# Mutating an antibody Fv against a vanilla AB hydrolase-1 protein

The target is an AB hydrolase-1 domain-containing protein from Vanilla planifolia, and the sequence used here may be just one domain of it.

Target sequence: MEAEAISHRMAEVNGIKLHVAEKGEGPVVLFVHGFPDLWYTWRHQIVCLADRGYNAVAPDLRGYGDSDVPSELAAYSILHIVGDLVALIDSLGQDKATRKLKLHSVHHKKKKKKKP

Its binding site combines loops and helices, and is met by an antibody Fv whose chains are called VH and VL.

Starting design: VH: QVQLVESGGGLVKPGGSLRLSCVSSGFTLKYYFMSWVRQAPGGGLEWVANINAGSSRTYYVDSVKGRFTSSRDNTKNSLFLQLNSLRAEDTGIYYCTRVHDDYMNWGQGTLVTVSS VL: DVVLTQSPLSLPVILGQPASISCRSSQSVLDPLGQNTLNWFQQRPGQSPRRLIYKASNRASGVPERFSGSGSGTDFTLEISRVEAEDVGIYYCMQMQLRSSTFGQGTKVEIK

Predicted starting complex, target first:
């Protein structure tokens, strides 16, 4: 139910297609899942931030969910993942240098302050 | 309440086949990464297969590649493990698991015995 | 091809005393995001396994404080500060990743 209120699209960035869940308008907040999750782990935070005037954006990382799954193991390095995220931010059509990027790390129950 | 109930185990001769099922409840199966794990009698645990969240992509331990196939039917909240070309070393209790943040849910297991 | 080697494989302990189990990996078990993928499981006699520790050092919900995990990369340790009777069982380390997972051989803990 809550997941269906969130918009879904495919973004072609950094040479791959990423599934992106998003809601809201305003400053971008990027949510990044880790193993074994999907965008879905952020479903409540997406709605909460959208209601507070943010554009909440949560991709499925390469190899996850509806995003592309490169066959080579070497394609899953941190540099590839970061490259995807930078390209996604650039594709949002705004100067993102001043926006805060919030990151929830993989398998993480306690919140930590991180730039998304 | 999260529940996982395995079934389909039994006694089979080498070279035979079995189809294991895992019926889930208390969560939306398609959003969760799932695993099959087995345990030989008096022996240790061995990972068998991963079934990615949001997709039908599966990964197998080398010893079962080409013989075992896992799938899911999200509309029936069910996972399946097709065991073909069974060998004596495949004997054990087969568990289905839901992998999540700081929790990992386990079923009760189903016994597979491969014996002449 | 990650291989996890536990030491010792059999660990007799005295009630109330500390216990320590080692898990050594043949290669680093950090994921691409730099997180440890190492877990510790307990299997009591006749029961399904339960997770004690995830990401090398985080106690899972409901796990007593006497259990702690440490280590990074290739060398990991599970410690029980004071062994209780209900701690009898087999302990496994496991690395868990998107494409594959691996268990150690298990360490049998028994009270002397």
């Amino acid at each position: 139910m809550e997941a269906e209120a969130i918009s879904h699209r495919m973004a072609e960035v950094n040479g791959i297609k990423l599934h992106v869940a998003e809601k809201g308008e305003g400053p971008v907040v990027l949510f990044v899942h880790g193993f074994p999750d999907l965008w879905y782990t952020w479903r409540h935070q997406i709605v909460c931030l959208a209601d507070r005037g943010y554009n909440a954006v949560a991709p499925d990382l390469r190899g996850y969910g509806d995003s592309d799954v490169p066959s080579e193991l070497a394609a899953y390095s941190i540099l590839h993942i970061v490259g995807d995220l930078v390209a996604l931010i650039d594709s949002l059509g705004q100067d993102k240098a001043t926006r805060k990027l919030k990151l929830h790390s993989v398998h993480h129950k306690k919140k930590k302050k991180k730039k998304p | 309440q999260v529940q996982l109930v395995e079934s389909g185990g039994g006694l089979v001769k080498p070279g035979g086949s079995l189809r294991l099922s895992c019926v889930s409840s208390g969560f939306t199966l398609k959003y969760y990464f799932m695993s099959w794990v087995r345990q030989a009698p008096g022996g240790g645990l061995e990972w068998v297969a991963n079934i990615n969240a949001g997709s039908s992509r599966t990964y197998y331990v080398d010893s079962v590649k080409g013989r075992f196939t896992s799938s899911r039917d999200n509309t029936k909240n069910s996972l399946f493990l097709q065991l073909n070309s069974l060998r004596a070393e495949d004997t054990g209790i087969y568990y289905c698991t839901r992998v999540h943040d700081d929790y990992m849910n386990w079923g009760q297991g189903t016994l597979v015995t491969v014996s002449s | 091809d990650v291989v996890l080697t536990q030491s010792p494989l059999s660990l007799p302990v005295i009630l109330g005393q500390p216990a320590s189990i080692s898990c050594r990996s043949s290669q680093s078990v950090l994921d691409p995001l730099g997180q440890n993928t190492l877990n510790w499981f307990q299997q009591r006699p006749g029961q399904s396994p339960r997770r004690l520790i995830y990401k090398a050092s985080n106690r899972a919900s409901g796990v007593p404080e006497r259990f702690s995990g440490s280590g990074s990369g290739t060398d990991f340790t599970l410690e029980i500060s004071r062994v209780e009777a209900e701690d009898v069982g087999i302990y496994y380390c496991m690395q868990m990743q998107l494409r594959s997972s691996t268990f150690g051989q298990g360490t049998k803990v028994e009270i002397k």

The target's loops contribute H33 to L38, L61, G63 to G65, V69 to S71, and S77, while its helices supply W39, Y40, R43, Y76, I78 and I81. Binder residues carry a VH or VL label, and numbering is sequential along each chain. All structures and binding outcomes here are computed predictions, and none comes from an assay.

The starting design serves as the current lead until a mutant improves on it.

## VH Y31E and VL L98I

Is binding preserved, improved or reduced after VH Y31E and VL L98I?

Greatly reduced, the prediction says. In the current lead, VH Y31 in CDR-H1 rests against target Y40, and VL L98 in CDR-L3 meets target F35 and Y64. One mutation trades a ring for a charge and the other moves a hydrophobic branch, so either could disturb aromatic packing. The mutant has no reliable pose to show which does.

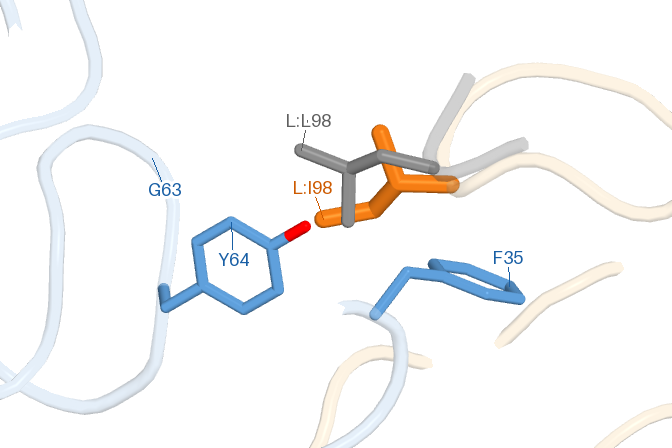
VL L98I is shown with the old side chain in gray, the new one in orange, and target F35, G63 and Y64 in blue. Throughout, dashed lines are the polar contacts of just the one model drawn; the discussion ignores those that don't recur across predictions.

## VH D102R

What effect does VH D102R have on affinity?

None that is discernible in the prediction. VH D102 in CDR-H3 has no lasting contact with the target, whereas the arginine lies against target H108 and hydrogen-bonds to it. The cost of ordering a long, flexible side chain may cancel that gain. The mutation is not kept.

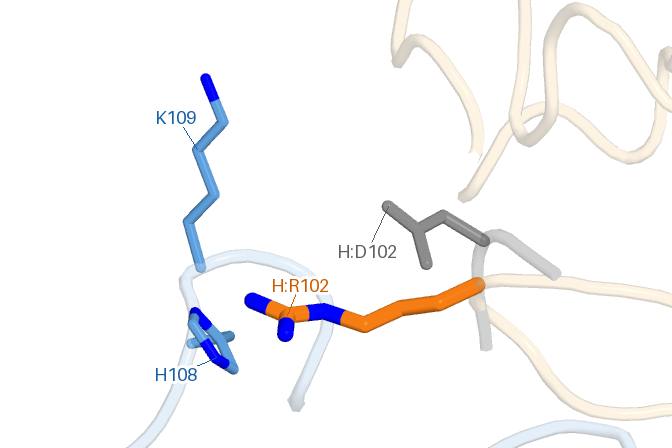
VH D102R is shown with target H108 and K109.

## VH F33R and VL P32L

If the current lead acquires VH F33R and VL P32L, which way would binding move?

Steeply downward, by prediction. VH F33 in CDR-H1 sits against target F35 and P36, and VL P32 in CDR-L1 against target Y76. Arginine brings charge to a nonpolar patch, and leucine removes proline's restraint on the loop. Either could be responsible, and the mutant cannot be placed on the target with confidence.

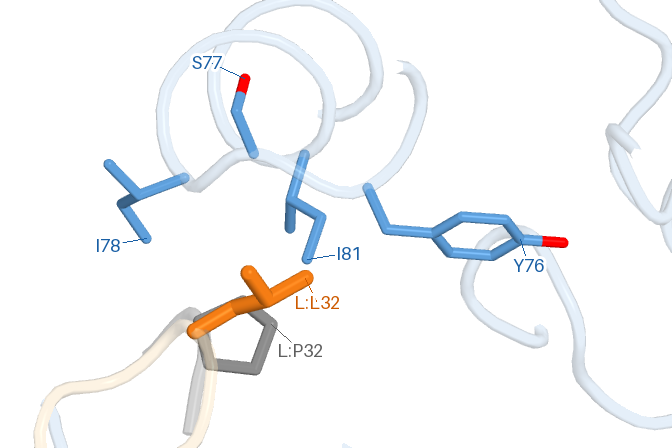
VL P32L is shown with target Y76, S77, I78 and I81.

## VH Y31E

Can VH Y31E alone out-bind the current lead?

No, it is predicted to fall far short. Replacing the tyrosine that meets target Y40 is enough to leave no dependable pose, probably because glutamate is a poor partner for an aromatic ring. This mutation could therefore account for the earlier result with VL L98I, whose own effect remains unknown.

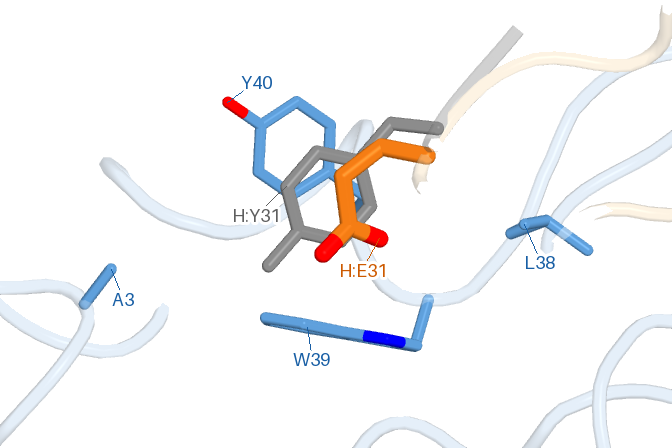
VH Y31E is shown with target A3, L38, W39 and Y40.

## VL L33G

Does VL L33G preserve, improve or reduce binding?

It reduces predicted binding. VL L33 in CDR-L1 nestles against I81 on a target helix, while glycine only grazes target I78. These nonpolar isoleucines appear to need a hydrophobic side chain to cover them, and glycine may also loosen the loop.

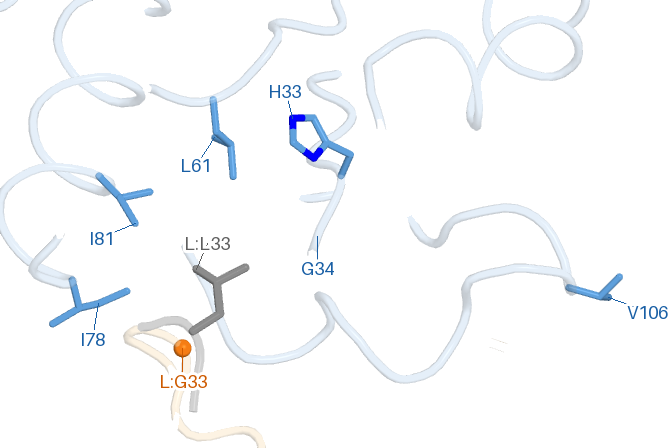
VL L33G is shown with target H33, G34, L61, I78, I81 and V106.

## VH H100T

How does VH H100T affect affinity?

Predicted affinity increases, and this mutant becomes the current lead. VH H100 in CDR-H3 only brushes target P36, and threonine makes similarly light contact with P36 and D37. Elsewhere, VL P32 gains contact with target S77. The smaller residue may let the Fv settle more comfortably, though the local contacts do not explain the gain.

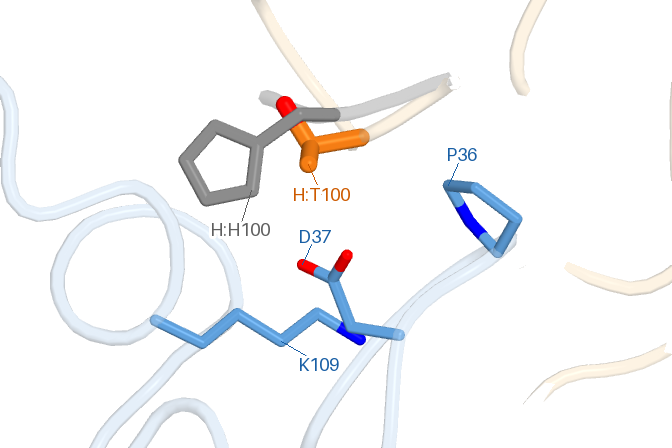
VH H100T is shown with target P36, D37 and K109.

## VH Y31I and VL Y54G

Where would binding go if the current lead took on VH Y31I and VL Y54G?

Sharply down in the prediction, with no trustworthy pose. VH Y31 now lies against both W39 and Y40 of the target, and isoleucine, though hydrophobic, lacks its flat ring. VL Y54 is a framework residue with no stable target contact, but glycine there might weaken support for nearby loops. The two effects cannot be separated.

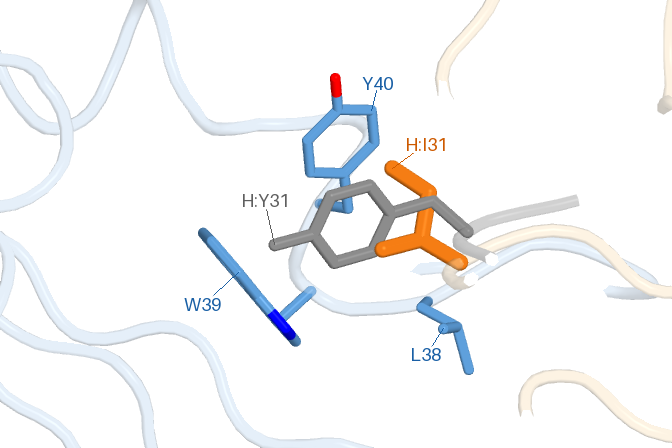
VH Y31I is shown with target L38, W39 and Y40, with the mutant laid onto the earlier design's pose.

## VH A53L

Can the VH A53L mutant bind more tightly than the current lead?

No, its computed binding is far weaker. VH A53 in CDR-H2 fits against target L38, but leucine meets target G65 instead. On the other chain, VL P32 exchanges target S77 for I81. This suggests that the space beside L38 suits a methyl group, and that extra bulk alters how the Fv sits.

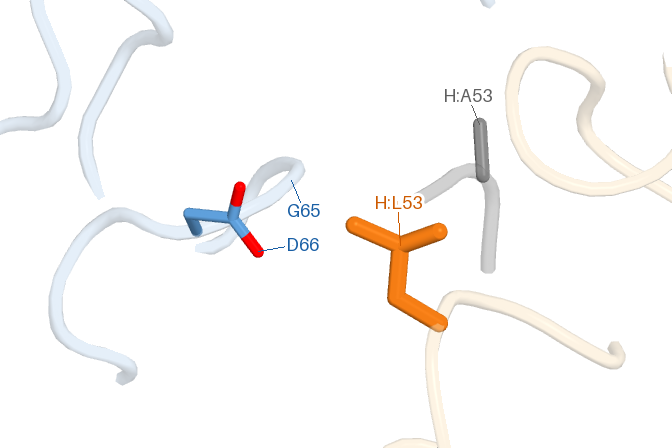
VH A53L is shown with target G65 and D66, with the old binder laid onto the new pose.

## VH Y31E on the VH H100T background

With VH H100T in place, is binding preserved, improved or reduced by VH Y31E?

Reduced, according to the prediction. Tyrosine touches target W39 and Y40, while glutamate keeps only Y40. The penalty is milder than in the starting design, but a flexible, charged side chain still seems a poor replacement for the ring.

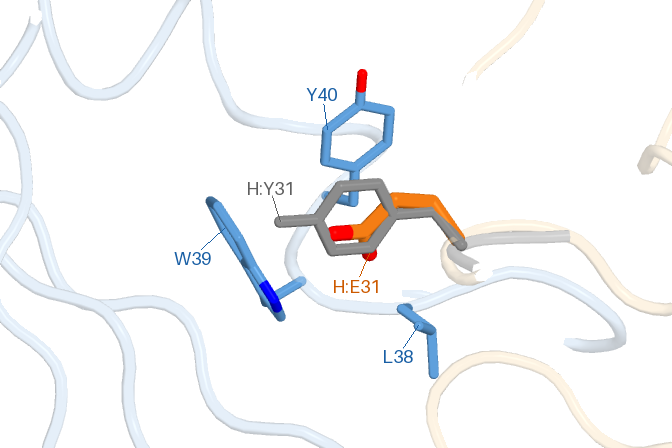
VH Y31E is shown with target L38, W39 and Y40.

## VH Y31Q

What does VH Y31Q do to affinity?

Modelled affinity decreases greatly. Glutamine also keeps target Y40 and loses W39. The pose shifts as well, and VL P32 parts from target S77. Since glutamine is neutral, charge alone cannot explain the losses at this position, and the missing aromatic surface is the likelier common cause.

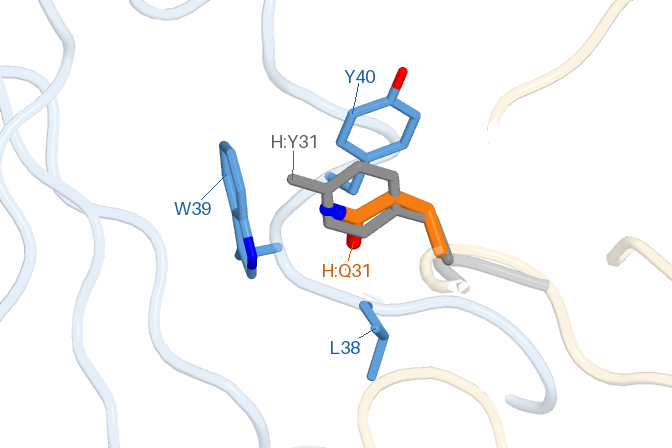
VH Y31Q is shown with target L38, W39 and Y40.

## VH Y31E and VH G54D

Suppose the current lead gains VH Y31E and VH G54D: which way does binding move?

It is expected to drop steeply, and no convincing pose emerges. The tyrosine facing target W39 and Y40 is gone again. VH G54 in CDR-H2 skims target L38, G65 and D66, so aspartate there could crowd the loop or repel D66. The pair fares worse than VH Y31E alone on this lead, suggesting that VH G54D adds harm.

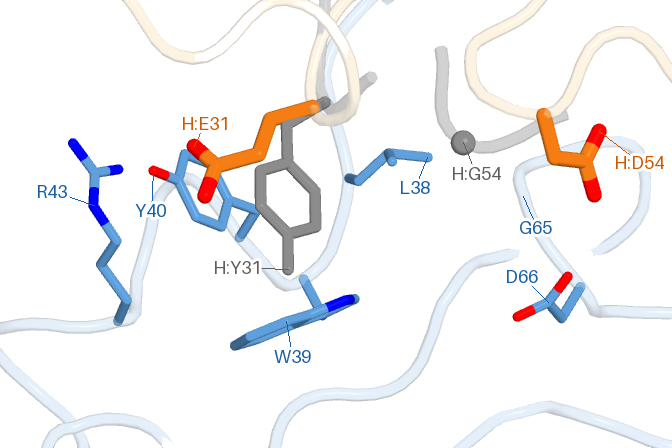
VH Y31E and VH G54D are shown with target L38, W39, Y40, R43, G65 and D66, with the mutant laid onto the earlier design's pose.

## VH T28N and VH R57K

Can a mutant with VH T28N and VH R57K out-bind the current lead?

No, the prediction is a tie, and neither mutation is kept. VH T28N in CDR-H1 gives up a faint contact with target Y40, while VH R57K in CDR-H2 keeps a long, positive side chain against target V69.

Elsewhere, VH N52 and VH A53 gain hydrogen bonds to the backbone of target G63 and G65, respectively, and VL L98 reaches G63. However, VL P32 loses target Y76 and S77, and VL R99 loses its hydrogen bond to Y76. The gains and losses plausibly balance.

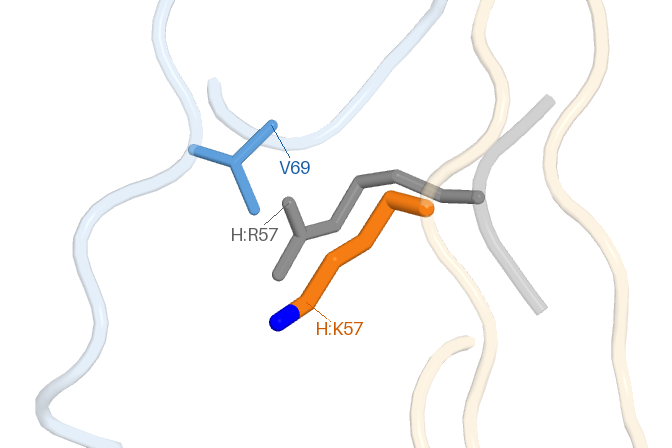
VH R57K is shown with target V69.

## VH S55G

Is binding maintained, strengthened or weakened by VH S55G?

Weakened, in the prediction. VH S55 in CDR-H2 lightly touches target G65, and glycine has no persistent contact. The larger changes lie elsewhere: VH A53 leaves target L38, VL L98 leaves target Y64, and VL R99 loses its hydrogen bond to the backbone of target P70. Serine may help hold a loop shape on which those contacts depend.

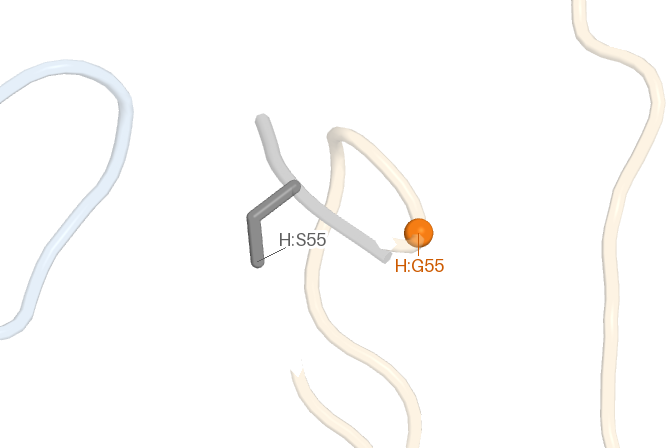
VH S55G is shown with the old binder laid onto the new pose and no target residue close enough to draw.

## VH G54F

How does affinity respond to VH G54F?

Computed affinity decreases. Glycine only skims target L38, G65 and D66, whereas phenylalanine presses against G65 and D66, and VL R99 gains contact with target L73. The added contacts do not explain the loss. Perhaps covering a charged aspartate with a nonpolar ring is costly, or the CDR-H2 turn prefers glycine's backbone freedom, which would also fit the mutant containing VH G54D.

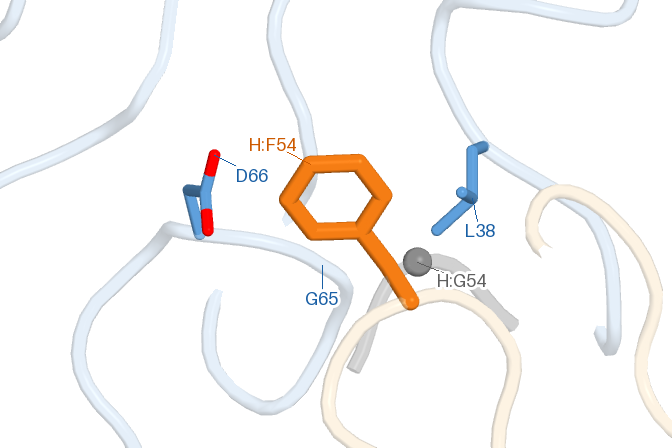
VH G54F is shown with target L38, G65 and D66.

## VL R99Y

If VL R99Y enters the current lead, in which direction would binding go?

Downward, as modelled. VL R99 in CDR-L3 hydrogen-bonds to target Y76 and to the backbone of target P70 and S71. Tyrosine exchanges these bonds for contact with target L73, while VL L98 picks up target G63. That packing apparently cannot replace arginine's ability to donate hydrogen bonds in several directions.

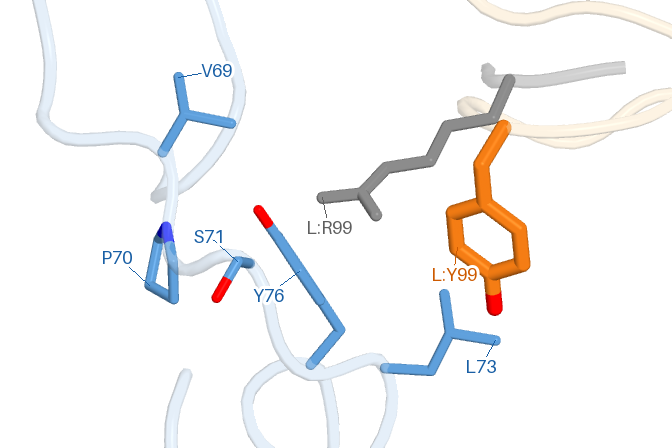
VL R99Y is shown with target V69, P70, S71, L73 and Y76.

## VH Y32F

Can VH Y32F beat the current lead at binding?

No, the two are predicted to tie, so the lead stays. Either ring at this CDR-H1 position rests against target Y40, which suggests that the tyrosine's hydroxyl contributes little.

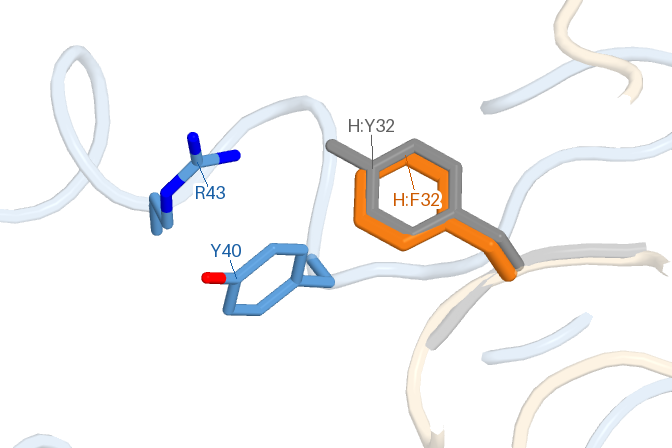
VH Y32F is shown with target Y40 and R43.

## VH V99S and VH D102R

Is binding preserved, improved or reduced following VH V99S and VH D102R?

Improved, by prediction, and both CDR-H3 mutations pass into the current lead. VH V99 sits against target P36, which serine only grazes. VH D102 brushes target K110, while arginine finds no steady partner. Elsewhere, VH R57 gains a hydrogen bond to the backbone of target G63, and VL P32 loses target S77.

The mutated residues' own contacts do not explain the gain, so a change in loop shape or charge may act indirectly. VH D102R alone ties on the starting design, but that is a different background and VH V99S is never tested alone, so neither can take the credit.

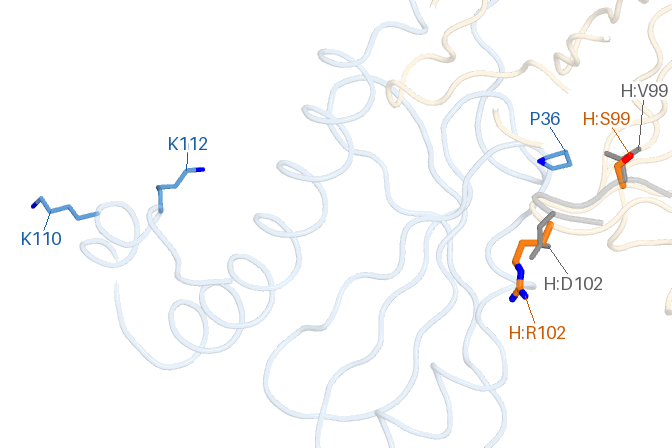
VH D102R and VH V99S are shown with target P36, K110 and K112.

## VH V99S, VH H100T and VH D102R together

Which design comes out best overall?

It is the one carrying VH V99S, VH H100T and VH D102R, with VL unchanged. It is predicted to bind far better than the starting design, and its interface is modelled with confidence.

Final design: VH: QVQLVESGGGLVKPGGSLRLSCVSSGFTLKYYFMSWVRQAPGGGLEWVANINAGSSRTYYVDSVKGRFTSSRDNTKNSLFLQLNSLRAEDTGIYYCTRSTDRYMNWGQGTLVTVSS VL: DVVLTQSPLSLPVILGQPASISCRSSQSVLDPLGQNTLNWFQQRPGQSPRRLIYKASNRASGVPERFSGSGSGTDFTLEISRVEAEDVGIYYCMQMQLRSSTFGQGTKVEIK

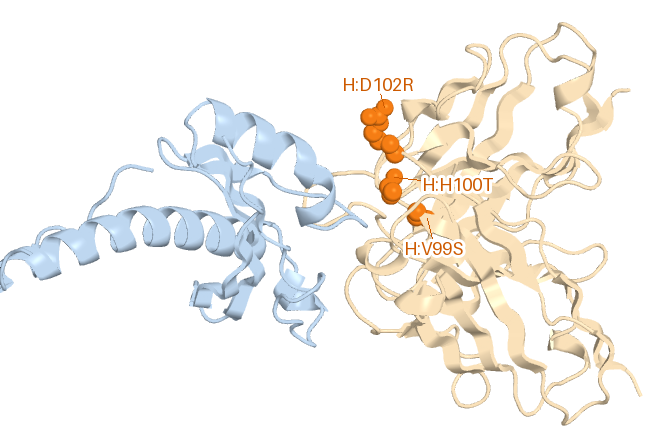
The whole final complex is shown with the target in pale blue, the binder in pale orange, and side chains that differ from the start as orange spheres.

What does this target want from a binder?

The predictions favor aromatic rings at VH 31 and VH 32 against target Y40, with either tyrosine or phenylalanine serving at VH 32. The best design covers target F35 with the hydrophobic VH F33, VL M96 and VL L98, while VH F33 also meets target P36 and VL L98 meets target Y64. VL P32 and VL L33 extend this nonpolar surface to target Y76 and I81.

For the target's exposed backbone, the predictions favor hydrogen-bond donors: VL R99 for P70 and S71, and VH R57 for G63 and G65, although lysine at VH 57 is tolerated alongside VH T28N. In CDR-H3, they favor small polar residues at VH 99 and VH 100 in combination with VH R102. Between them, VH D101 makes a backbone hydrogen bond to target D37 but also puts like charges close together, and no mutant tests it.

The changes predicted to weaken binding, and so best avoided, are replacing the VH Y31 ring with a flexible polar side chain, adding bulk at VH A53 or VH G54, cutting VH S55 or VL L33 back to glycine, and trading the hydrogen bonds of VL R99 for aromatic packing.